The target was the bacterial mitomycin resistance protein.

Target sequence: MPVAKPESRRLQDLVSVGPAIEAAFHELGIFEVKALIGQDADRLFKRLCQQRRERIDICCRDVFAAAIAQAEDPELPEEARQWWWWSRRRKANQA

Starting antibody Fv, with its heavy chain (HC) and light chain (LC) each numbered sequentially: VH: EVQLVESGGGLVQPGGSLRLSCAASEIVYNGGLFRWVRQAPGKGLEWVSDINSRKLTYYADSVKGRFSISRDNSKNTMYLQMSDLRAEDTAVYYCARLLFDGEDQNWVWGQGTTVTVSS VL: DIQMTQSPASLSASVGDRVTISCQASQDYIGYFNWYQHKPGRAPKLLIFDTSELFTGVPSRFSGSGSGTHFTLTISSLQPEDIATYYCLQEDPDQDTFGGGTKVEIK

Predicted structure:
């Protein structure tokens, strides 16, 4: 089986992704970093909320955004790996 | 292809008990929300209960304290234990599973099982 | 309790007609809004989720819209196979509530 790019990272190797976020990805059927490529953070967050039937802090969406960005660009600048960087971008776009 | 099969419906006396089962045909991973929805004769759809992948449970006010939902993830099966049954519980009971697989949102429904409570 | 007022309760239209069904929530909520089609003897079928997203395999003549407490389902060109009862569903972390249903018939 050809390696679909030299992806060696596990989900928790991504900055901002701890055990709770990895569990959330698993609930969404996402088990590896490659599966994050092309995902939409807002869509994943909405589906998680529906599937859990829970009110989940919007910061979870921002972590998803950070994780997706890191999956799509292994050389992503450190600042954009932080979930709070995406939180600021989200709030700025709303204002 | 996931299929849901309900079982356990039947005729029961008022005050009696029944246990409904909802088995999914495939186990791919631990996920998804299971849901019970019912339809009484001549009535619309009514949500009954949900259980999520973390086994948190939710009930309609009309069934709280009488119905108990549970799941066995190793068997990919959900159960609805119904107690203190009443005439108004007579309905076709549908189970459903919501699962997002990273690409598609998959709602799957069973064909229903009939519960009849004698009045 | 949240109540969903669905209107009309029934309607009759010709093949090719544009049909609009509405649901009104009794109070504001922070949840998801879905539309279901239900034919007698069949399982309910999801048509629209999250207000306006078309479920996989559902014909494009179905669309949904709305915000706040008012939501609509539109069938742009009614077909014979669309004879069914349509239900809105609001999903909230505390409870789910179906509307009363709209029975759609062909003239």
């Amino acid at each position: 089986m050809p390696v679909a790019k030299p992806e060696s990272r596990r989900l928790q190797d991504l900055v901002s992704v701890g055990p709770a976020i990895e569990a959330a990805f698993h609930e969404l059927g996402i088990f590896e970093v490659k599966a994050l490529i092309g995902q939409d953070a807002d869509r994943l967050f909405k589906r998680l909320c529906q599937q859990r039937r829970e009110r989940i802090d919007i910061c979870c969406r921002d972590v998803f955004a950070a994780a997706i960005a890191q999956a799509e660009d292994p050389e992503l600048p450190e600042e954009a790996r932080q979930w709070w960087w995406w939180s600021r971008r989200r709030k700025a776009n709303q204002a | 292809e996931v299929q849901l099969v309900e079982s356990g419906g039947g005729l029961v006396q008022p005050g009696g008990s029944l246990r409904l089962s909802c088995a999914a045909s495939e186990i791919v991973y631990n996920g998804g929300l299971f849901r019970w929805v019912r339809q009484a004769p001549g009535k619309g759809l009514e949500w009954v209960s949900d259980i999520n992948s973390r086994k948190l449970t939710y009930y309609a006010d009309s069934v709280k304290g009488r119905f108990s939902i549970s799941r066995d993830n190793s068997k990919n099966t959900m159960y609805l234990q119904m107690s203190d049954l009443r005439a108004e519980d007579t309905a076709v009971y549908y189970c459903a599973r919501l699962l997002f697989d990273g690409e598609d949102q998959n709602w799957v429904w069973g064909q229903g099982t009939t519960v009849t409570v004698s009045s | 309790d949240i109540q969903m007022t669905q209107s009309p309760a029934s309607l009759s239209a010709s093949v090719g007609d544009r049909v609009t069904i509405s649901c009104q929530a009794s109070q504001d909520y922070i949840g998801y809004f879905n539309w279901y089609q239900h034919k007698p003897g069949r399982a309910p079928k999801l048509l629209i989720f999250d207000t306006s997203e078309l479920f996989t395999g559902v014909p494009s003549r179905f669309s949904g819209s709305g915000s706040g407490t008012h939501f609509t389902l539109t069938i742009s060109s009614l077909q014979p196979e669309d004879i069914a009862t349509y239900y809105c569903l609001q999903e909230d972390p505390d409870q789910d509530t179906f509307g009363g249903g709209t029975k759609v018939e062909i003239k």

All structures and binding outcomes described here were computed, and none was measured.

The first variant combined HC L33I with LC P93L and was predicted to bind far more weakly than the starting design. HC Leu33, in CDR-H1, had rested against target Gln51 and Arg53, and LC Pro93, in CDR-L3, against target Arg55. The new complex could not be modelled reliably, so neither replacement's contacts could be read. Isoleucine branches closer to the backbone than leucine, and removing a proline loosens a loop, but this pair did not separate the two effects.

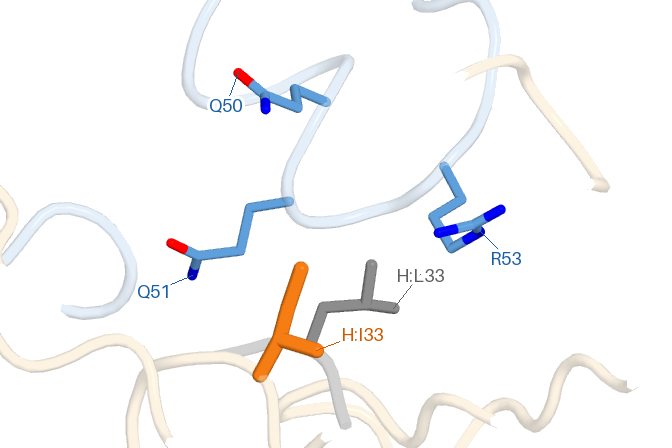
HC L33I beside target Gln50, Gln51 and Arg53, with the old side chain gray, the new one orange and the target's residues blue. Dashes in these pictures mark polar contacts in a single prediction; the text goes by what most predictions agree on, which may be fewer bonds.

With HC L99W, in CDR-H3, predicted affinity rose sharply. Both the leucine and the tryptophan only grazed target Gln51. Elsewhere, LC Asp50 settled against target Lys46, while HC Gln105 lost its hydrogen bond to target Gln50 and LC Tyr32 moved off target Cys49. These shifts did not explain so large a gain, although the ring may have supported the conformation of CDR-H3. This variant became the running best.

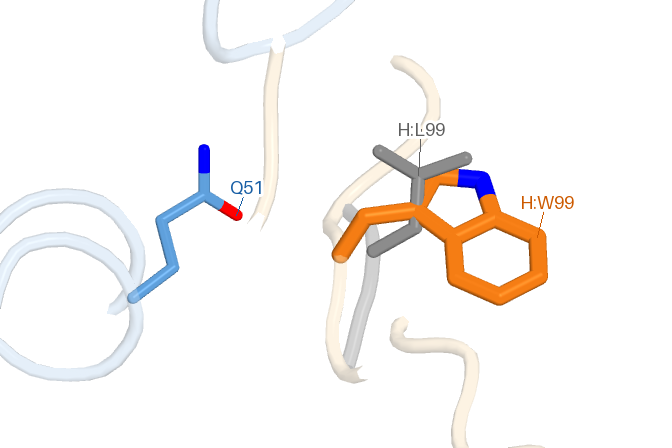
HC L99W, shown with target Gln51.

Together, HC L33F and HC Y58F were predicted to impair binding relative to that design. HC Phe33 still touched target Gln51 but gave up the leucine's contact with target Arg53. In CDR-H2, HC Phe58 stayed against target Arg53, but without a hydroxyl it could not keep the tyrosine's hydrogen bonds to the backbone of target Arg52 and Arg53. HC Asn52 also lost a hydrogen bond to target Glu54, and HC Leu98 left target Gln51. Either replacement could have contributed, and the pair was set aside.

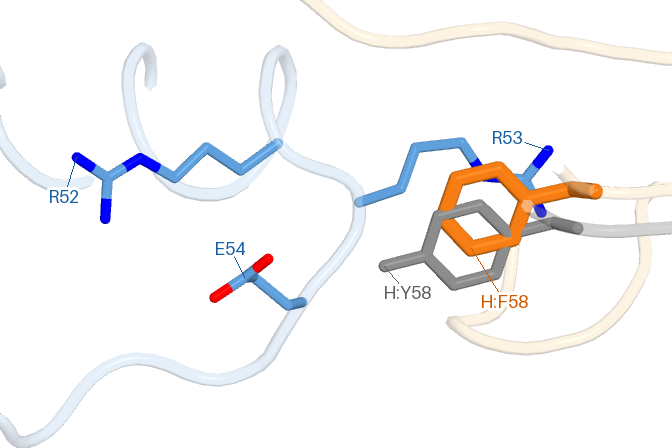
HC Y58F alongside target Arg52, Arg53 and Glu54.

Predicted affinity fell steeply when HC G102W and HC Q105Y were introduced into CDR-H3. The backbone of HC Gly102 had formed hydrogen bonds with the target Leu28 backbone and with target Gln39, while HC Gln105 had lain along target Arg47 and hydrogen-bonded to it. No dependable model of the variant complex emerged. A tryptophan may have been too bulky where the backbone approached the target so closely, though the tyrosine could also have been responsible.

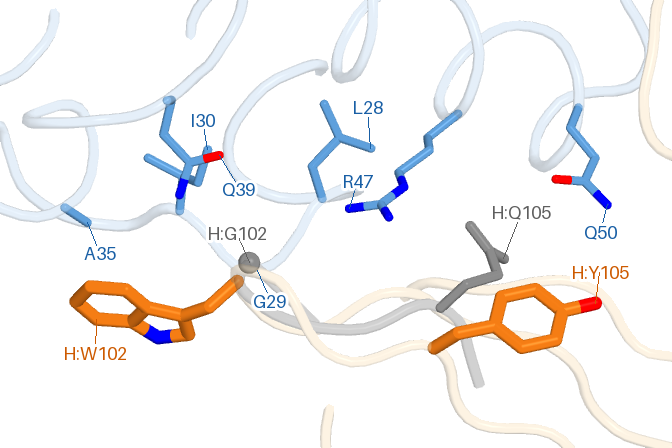
HC G102W and HC Q105Y with target Leu28, Gly29, Ile30, Ala35, Gln39, Arg47 and Gln50.

The CDR-H2 variant carrying HC D50E and HC S53N was predicted to bind much more weakly than the running best. HC Glu50 preserved the aspartate's packing and salt bridge with target Arg53, whereas HC Asn53 touched target Glu27 without the serine's hydrogen bond. HC Asn52 and Leu56 lost their interactions with target Glu54, and HC Tyr58 its bond to the target Arg53 backbone. The longer side chains may have displaced the loop, even though its charge and polarity were conserved.

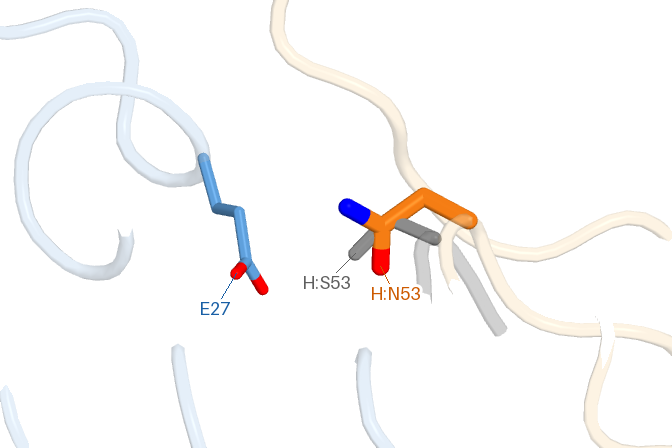
HC S53N next to target Glu27.

On its own, HC D101L was predicted to impair binding severely. Aspartate and leucine alike made only glancing contact with target Leu28 and Gly29, but the neighboring CDR-H3 residues shifted. HC Phe100 left target Leu44, HC Gly102 lost its bond to target Gln39, and HC Leu98 left target Gln51. Gains elsewhere, including a salt bridge from HC Glu103 to target Arg43, evidently did not compensate. The aspartate may have helped to shape the loop or to complement this largely basic surface.

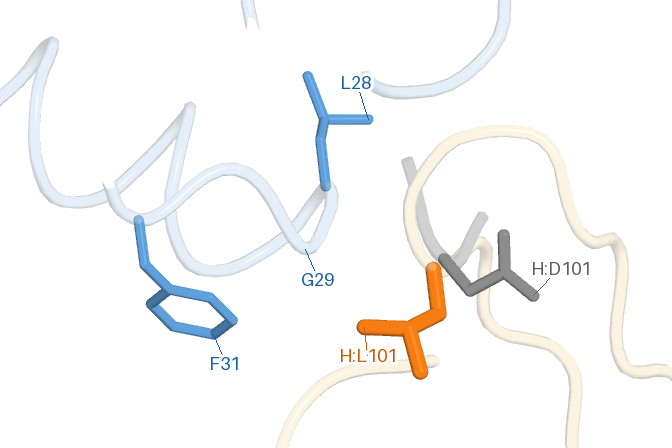
HC D101L near target Leu28, Gly29 and Phe31.

For HC Y58F paired with LC P93L, predicted affinity was higher than for the running best. HC Phe58 again kept its contact with target Arg53 while giving up the hydroxyl's hydrogen bonds, and HC Asn52 again lost its bond to target Glu54. LC Pro93 had only skimmed target Arg53 and Arg55 in the running best, whereas LC Leu93 lay against target Glu54. Added nonpolar contact with this target loop may have helped, but neither replacement was tested alone. Their tolerance here suggested that the HC Leu33 replacements had caused the losses in the first and third variants. Both were carried forward with HC L99W as the new running best.

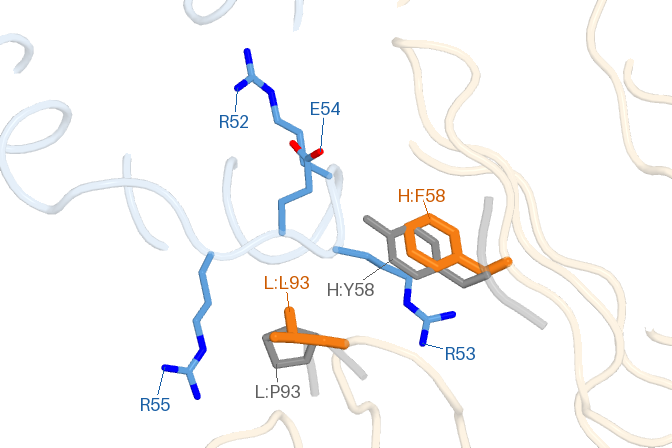
HC Y58F and LC P93L around target Arg52, Arg53, Glu54 and Arg55.

The combination of HC S53H and HC N106D was predicted to bind far more weakly than this new design. HC His53 leaned on target Glu27 but lacked the serine's hydrogen bond, and HC position 106, in CDR-H3, made no consistent target contact as either residue. HC Gln105 switched its hydrogen bond from target Arg47 to Gln50, HC Phe100 left target Arg43, and HC Arg54 lost its packing with target Arg52. Both loops thus appeared disturbed, and the loss could not be assigned to one replacement.

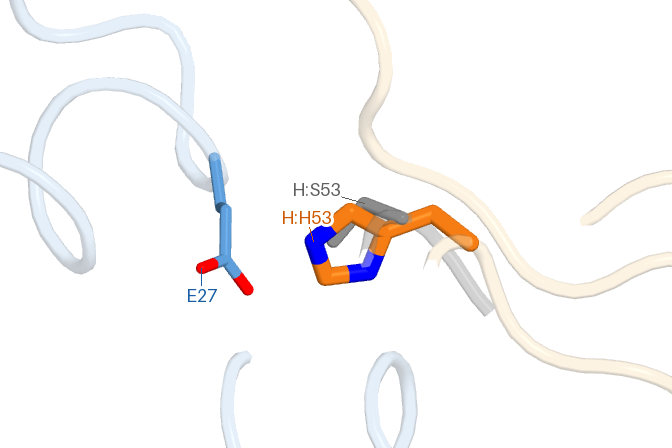
HC S53H, shown with target Glu27.

HC G102A added only a methyl group, yet predicted affinity fell markedly. The alanine kept the backbone hydrogen bond to target Gln39 but lost the one to target Leu28. On either side, HC Phe100 withdrew from target Arg43 and Leu44, and the HC Glu103 backbone lost its bond to target Arg43. The loop probably needed the small size or backbone freedom of glycine to seat itself fully.

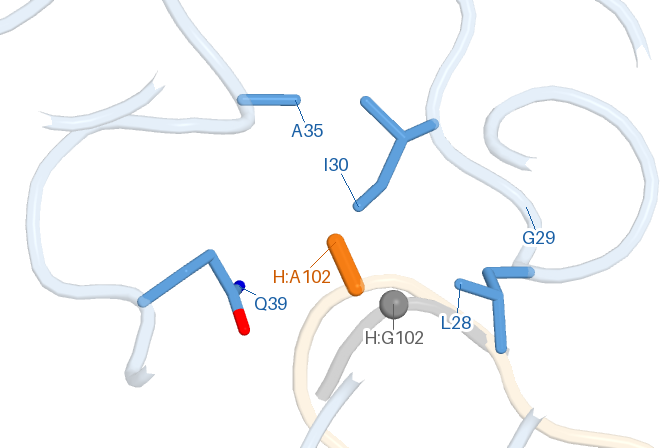
HC G102A among target Leu28, Gly29, Ile30, Ala35 and Gln39.

Predicted affinity was lower with HC F100M. The phenylalanine had nestled among target Leu28, Leu44, Arg43 and Arg47, with its backbone hydrogen-bonded to target Gln51. Methionine touched target Leu28, Arg47 and Gln51, but lost that bond and the contacts with target Arg43 and Leu44. HC Gly102 also lost its bond to target Gln39, and HC Glu103 moved near the like-charged target Asp40. A broad ring apparently filled this site, lined by leucines and arginine stems, better than a flexible chain did.

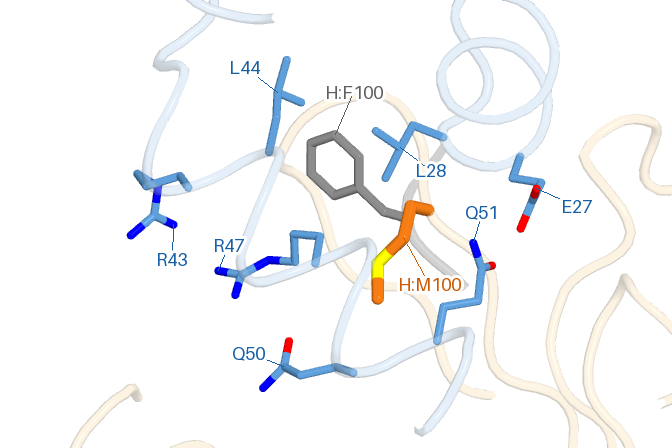
HC F100M with target Glu27, Leu28, Arg43, Leu44, Arg47, Gln50 and Gln51.

Combining HC D101L with HC G102A was predicted to impair binding greatly. HC Leu101 remained marginal to the interface. This time HC Ala102 kept the backbone bond to target Leu28 and touched target Ile30, but lost the bond to target Gln39. HC Phe100 left target Leu28, and in CDR-H1, HC Leu33 left target Gln51 and HC Tyr29 shifted from target Gly29 to His26. Neither replacement rescued the other, and in neither variant did alanine preserve the glycine's full backbone bonding.

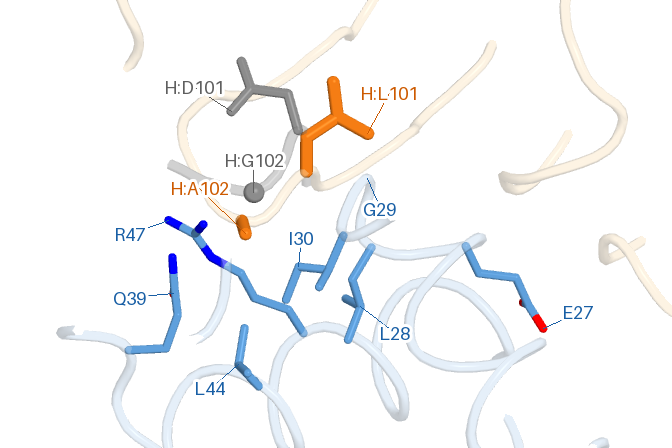
HC G102A and HC D101L with target Glu27, Leu28, Gly29, Ile30, Gln39, Leu44 and Arg47.

The variant with HC F100I and LC D96K was predicted to bind much more weakly. Its placement on the target was too uncertain to assign contacts. Isoleucine removed the ring that had fitted between the target's helical segments, and lysine put a positive charge in CDR-L3 where LC Asp96 had formed a salt bridge with target Arg53. Poorer packing and charge repulsion were both plausible causes.

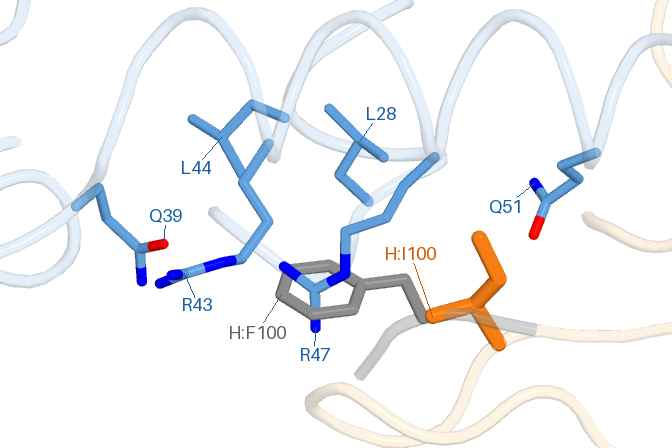
HC F100I with target Leu28, Gln39, Arg43, Leu44, Arg47 and Gln51.

HC W99Y left predicted affinity essentially unchanged. Like tryptophan, tyrosine only brushed target Gln51, and the sole gain elsewhere was a contact between LC Leu93 and target Arg53. Either aromatic residue thus seemed to serve better than the original leucine, consistent with an indirect role in supporting the loop. The running best kept its tryptophan.

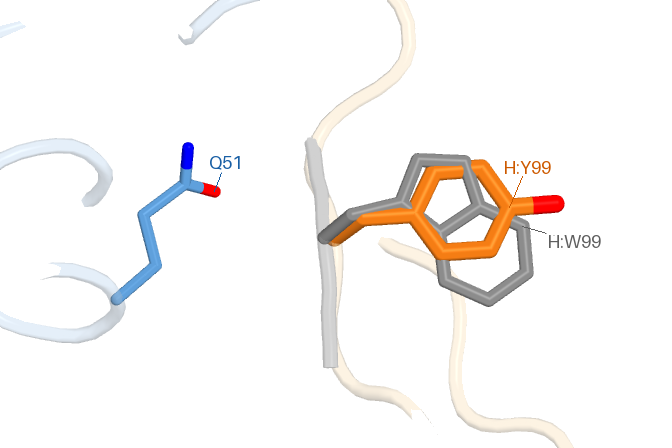
HC W99Y beside target Gln51.

With HC F34W and LC Q95T, predicted affinity was about the same as for the running best. HC position 34, in CDR-H1, had no lasting target contact with either ring. In CDR-L3, LC Gln95 had been only loosely associated with target Arg53, whereas LC Thr95 hydrogen-bonded to it through the backbone. The added bond brought no evident net benefit, and neither replacement was retained.

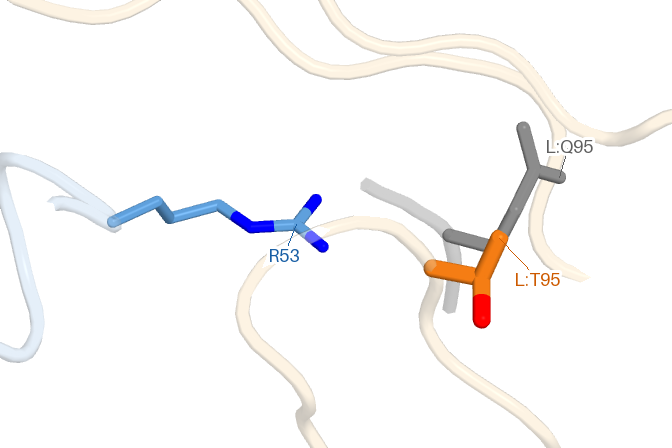
LC Q95T next to target Arg53.

HC S53H together with HC F100V produced a large fall in predicted affinity. Here HC His53 did hydrogen-bond to target Glu27, so loss of that bond could not be the explanation. HC Val100 kept the backbone bond to target Gln51 and the contacts with target Leu28 and Arg47, but did not reach target Arg43 or Leu44. As with methionine, HC Gly102 lost its bond to target Gln39 and HC Glu103 approached target Asp40. The resemblance suggested an underfilled site, although the histidine may have contributed.

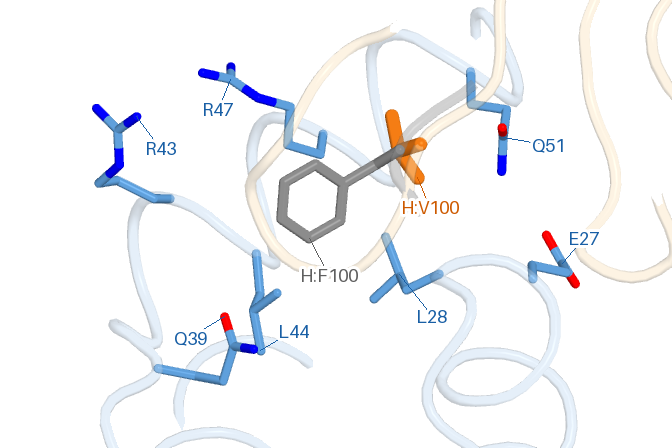
HC F100V with target Glu27, Leu28, Gln39, Arg43, Leu44, Arg47 and Gln51.

The best design overall carried HC Y58F, HC L99W and LC P93L. It was predicted to bind far more tightly than the starting Fv, with moderate confidence in the modelled interface.

Final sequence: VH: EVQLVESGGGLVQPGGSLRLSCAASEIVYNGGLFRWVRQAPGKGLEWVSDINSRKLTFYADSVKGRFSISRDNSKNTMYLQMSDLRAEDTAVYYCARLWFDGEDQNWVWGQGTTVTVSS VL: DIQMTQSPASLSASVGDRVTISCQASQDYIGYFNWYQHKPGRAPKLLIFDTSELFTGVPSRFSGSGSGTHFTLTISSLQPEDIATYYCLQEDLDQDTFGGGTKVEIK

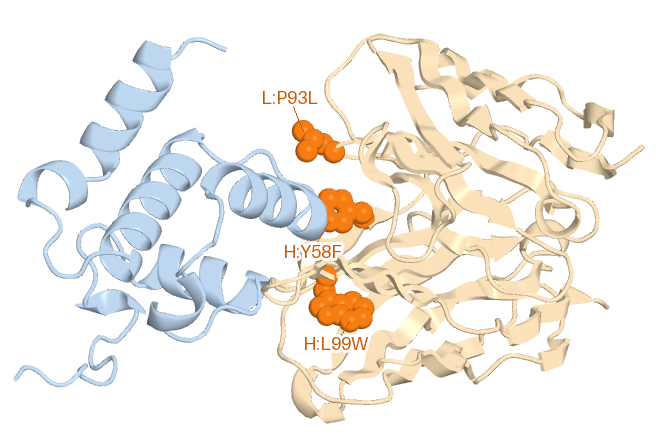
The whole final complex, with the target pale blue, the binder pale orange and the side chains that differ from the start as orange spheres.

The predictions favored a closely fitted CDR-H3. HC Phe100 supplied a ring for the site formed by target Leu28, Arg43, Leu44 and Arg47, and HC Gly102 brought its backbone up to target Leu28 and Gln39. Aspartate was preferred to leucine at HC 101, and an aromatic residue at HC 99, although neither position made much direct contact.

The favored design also met the target's basic residues with acids: HC Asp50 and LC Asp96 at target Arg53, LC Asp50 at target Lys46, and LC Glu53 at target Arg47. HC Leu33 and Phe58 provided nonpolar packing around target Arg53, LC Leu93 lay against target Glu54, and the small HC Ser53 hydrogen-bonded to target Glu27.

The clearest changes to avoid were any side chain at HC 102, a nonaromatic residue at HC 100 and leucine at HC 101. On the weaker evidence of paired replacements, the predictions also disfavored replacing HC Leu33, enlarging HC Asp50 or Ser53, and placing a positive charge at LC 96, opposite target Arg53.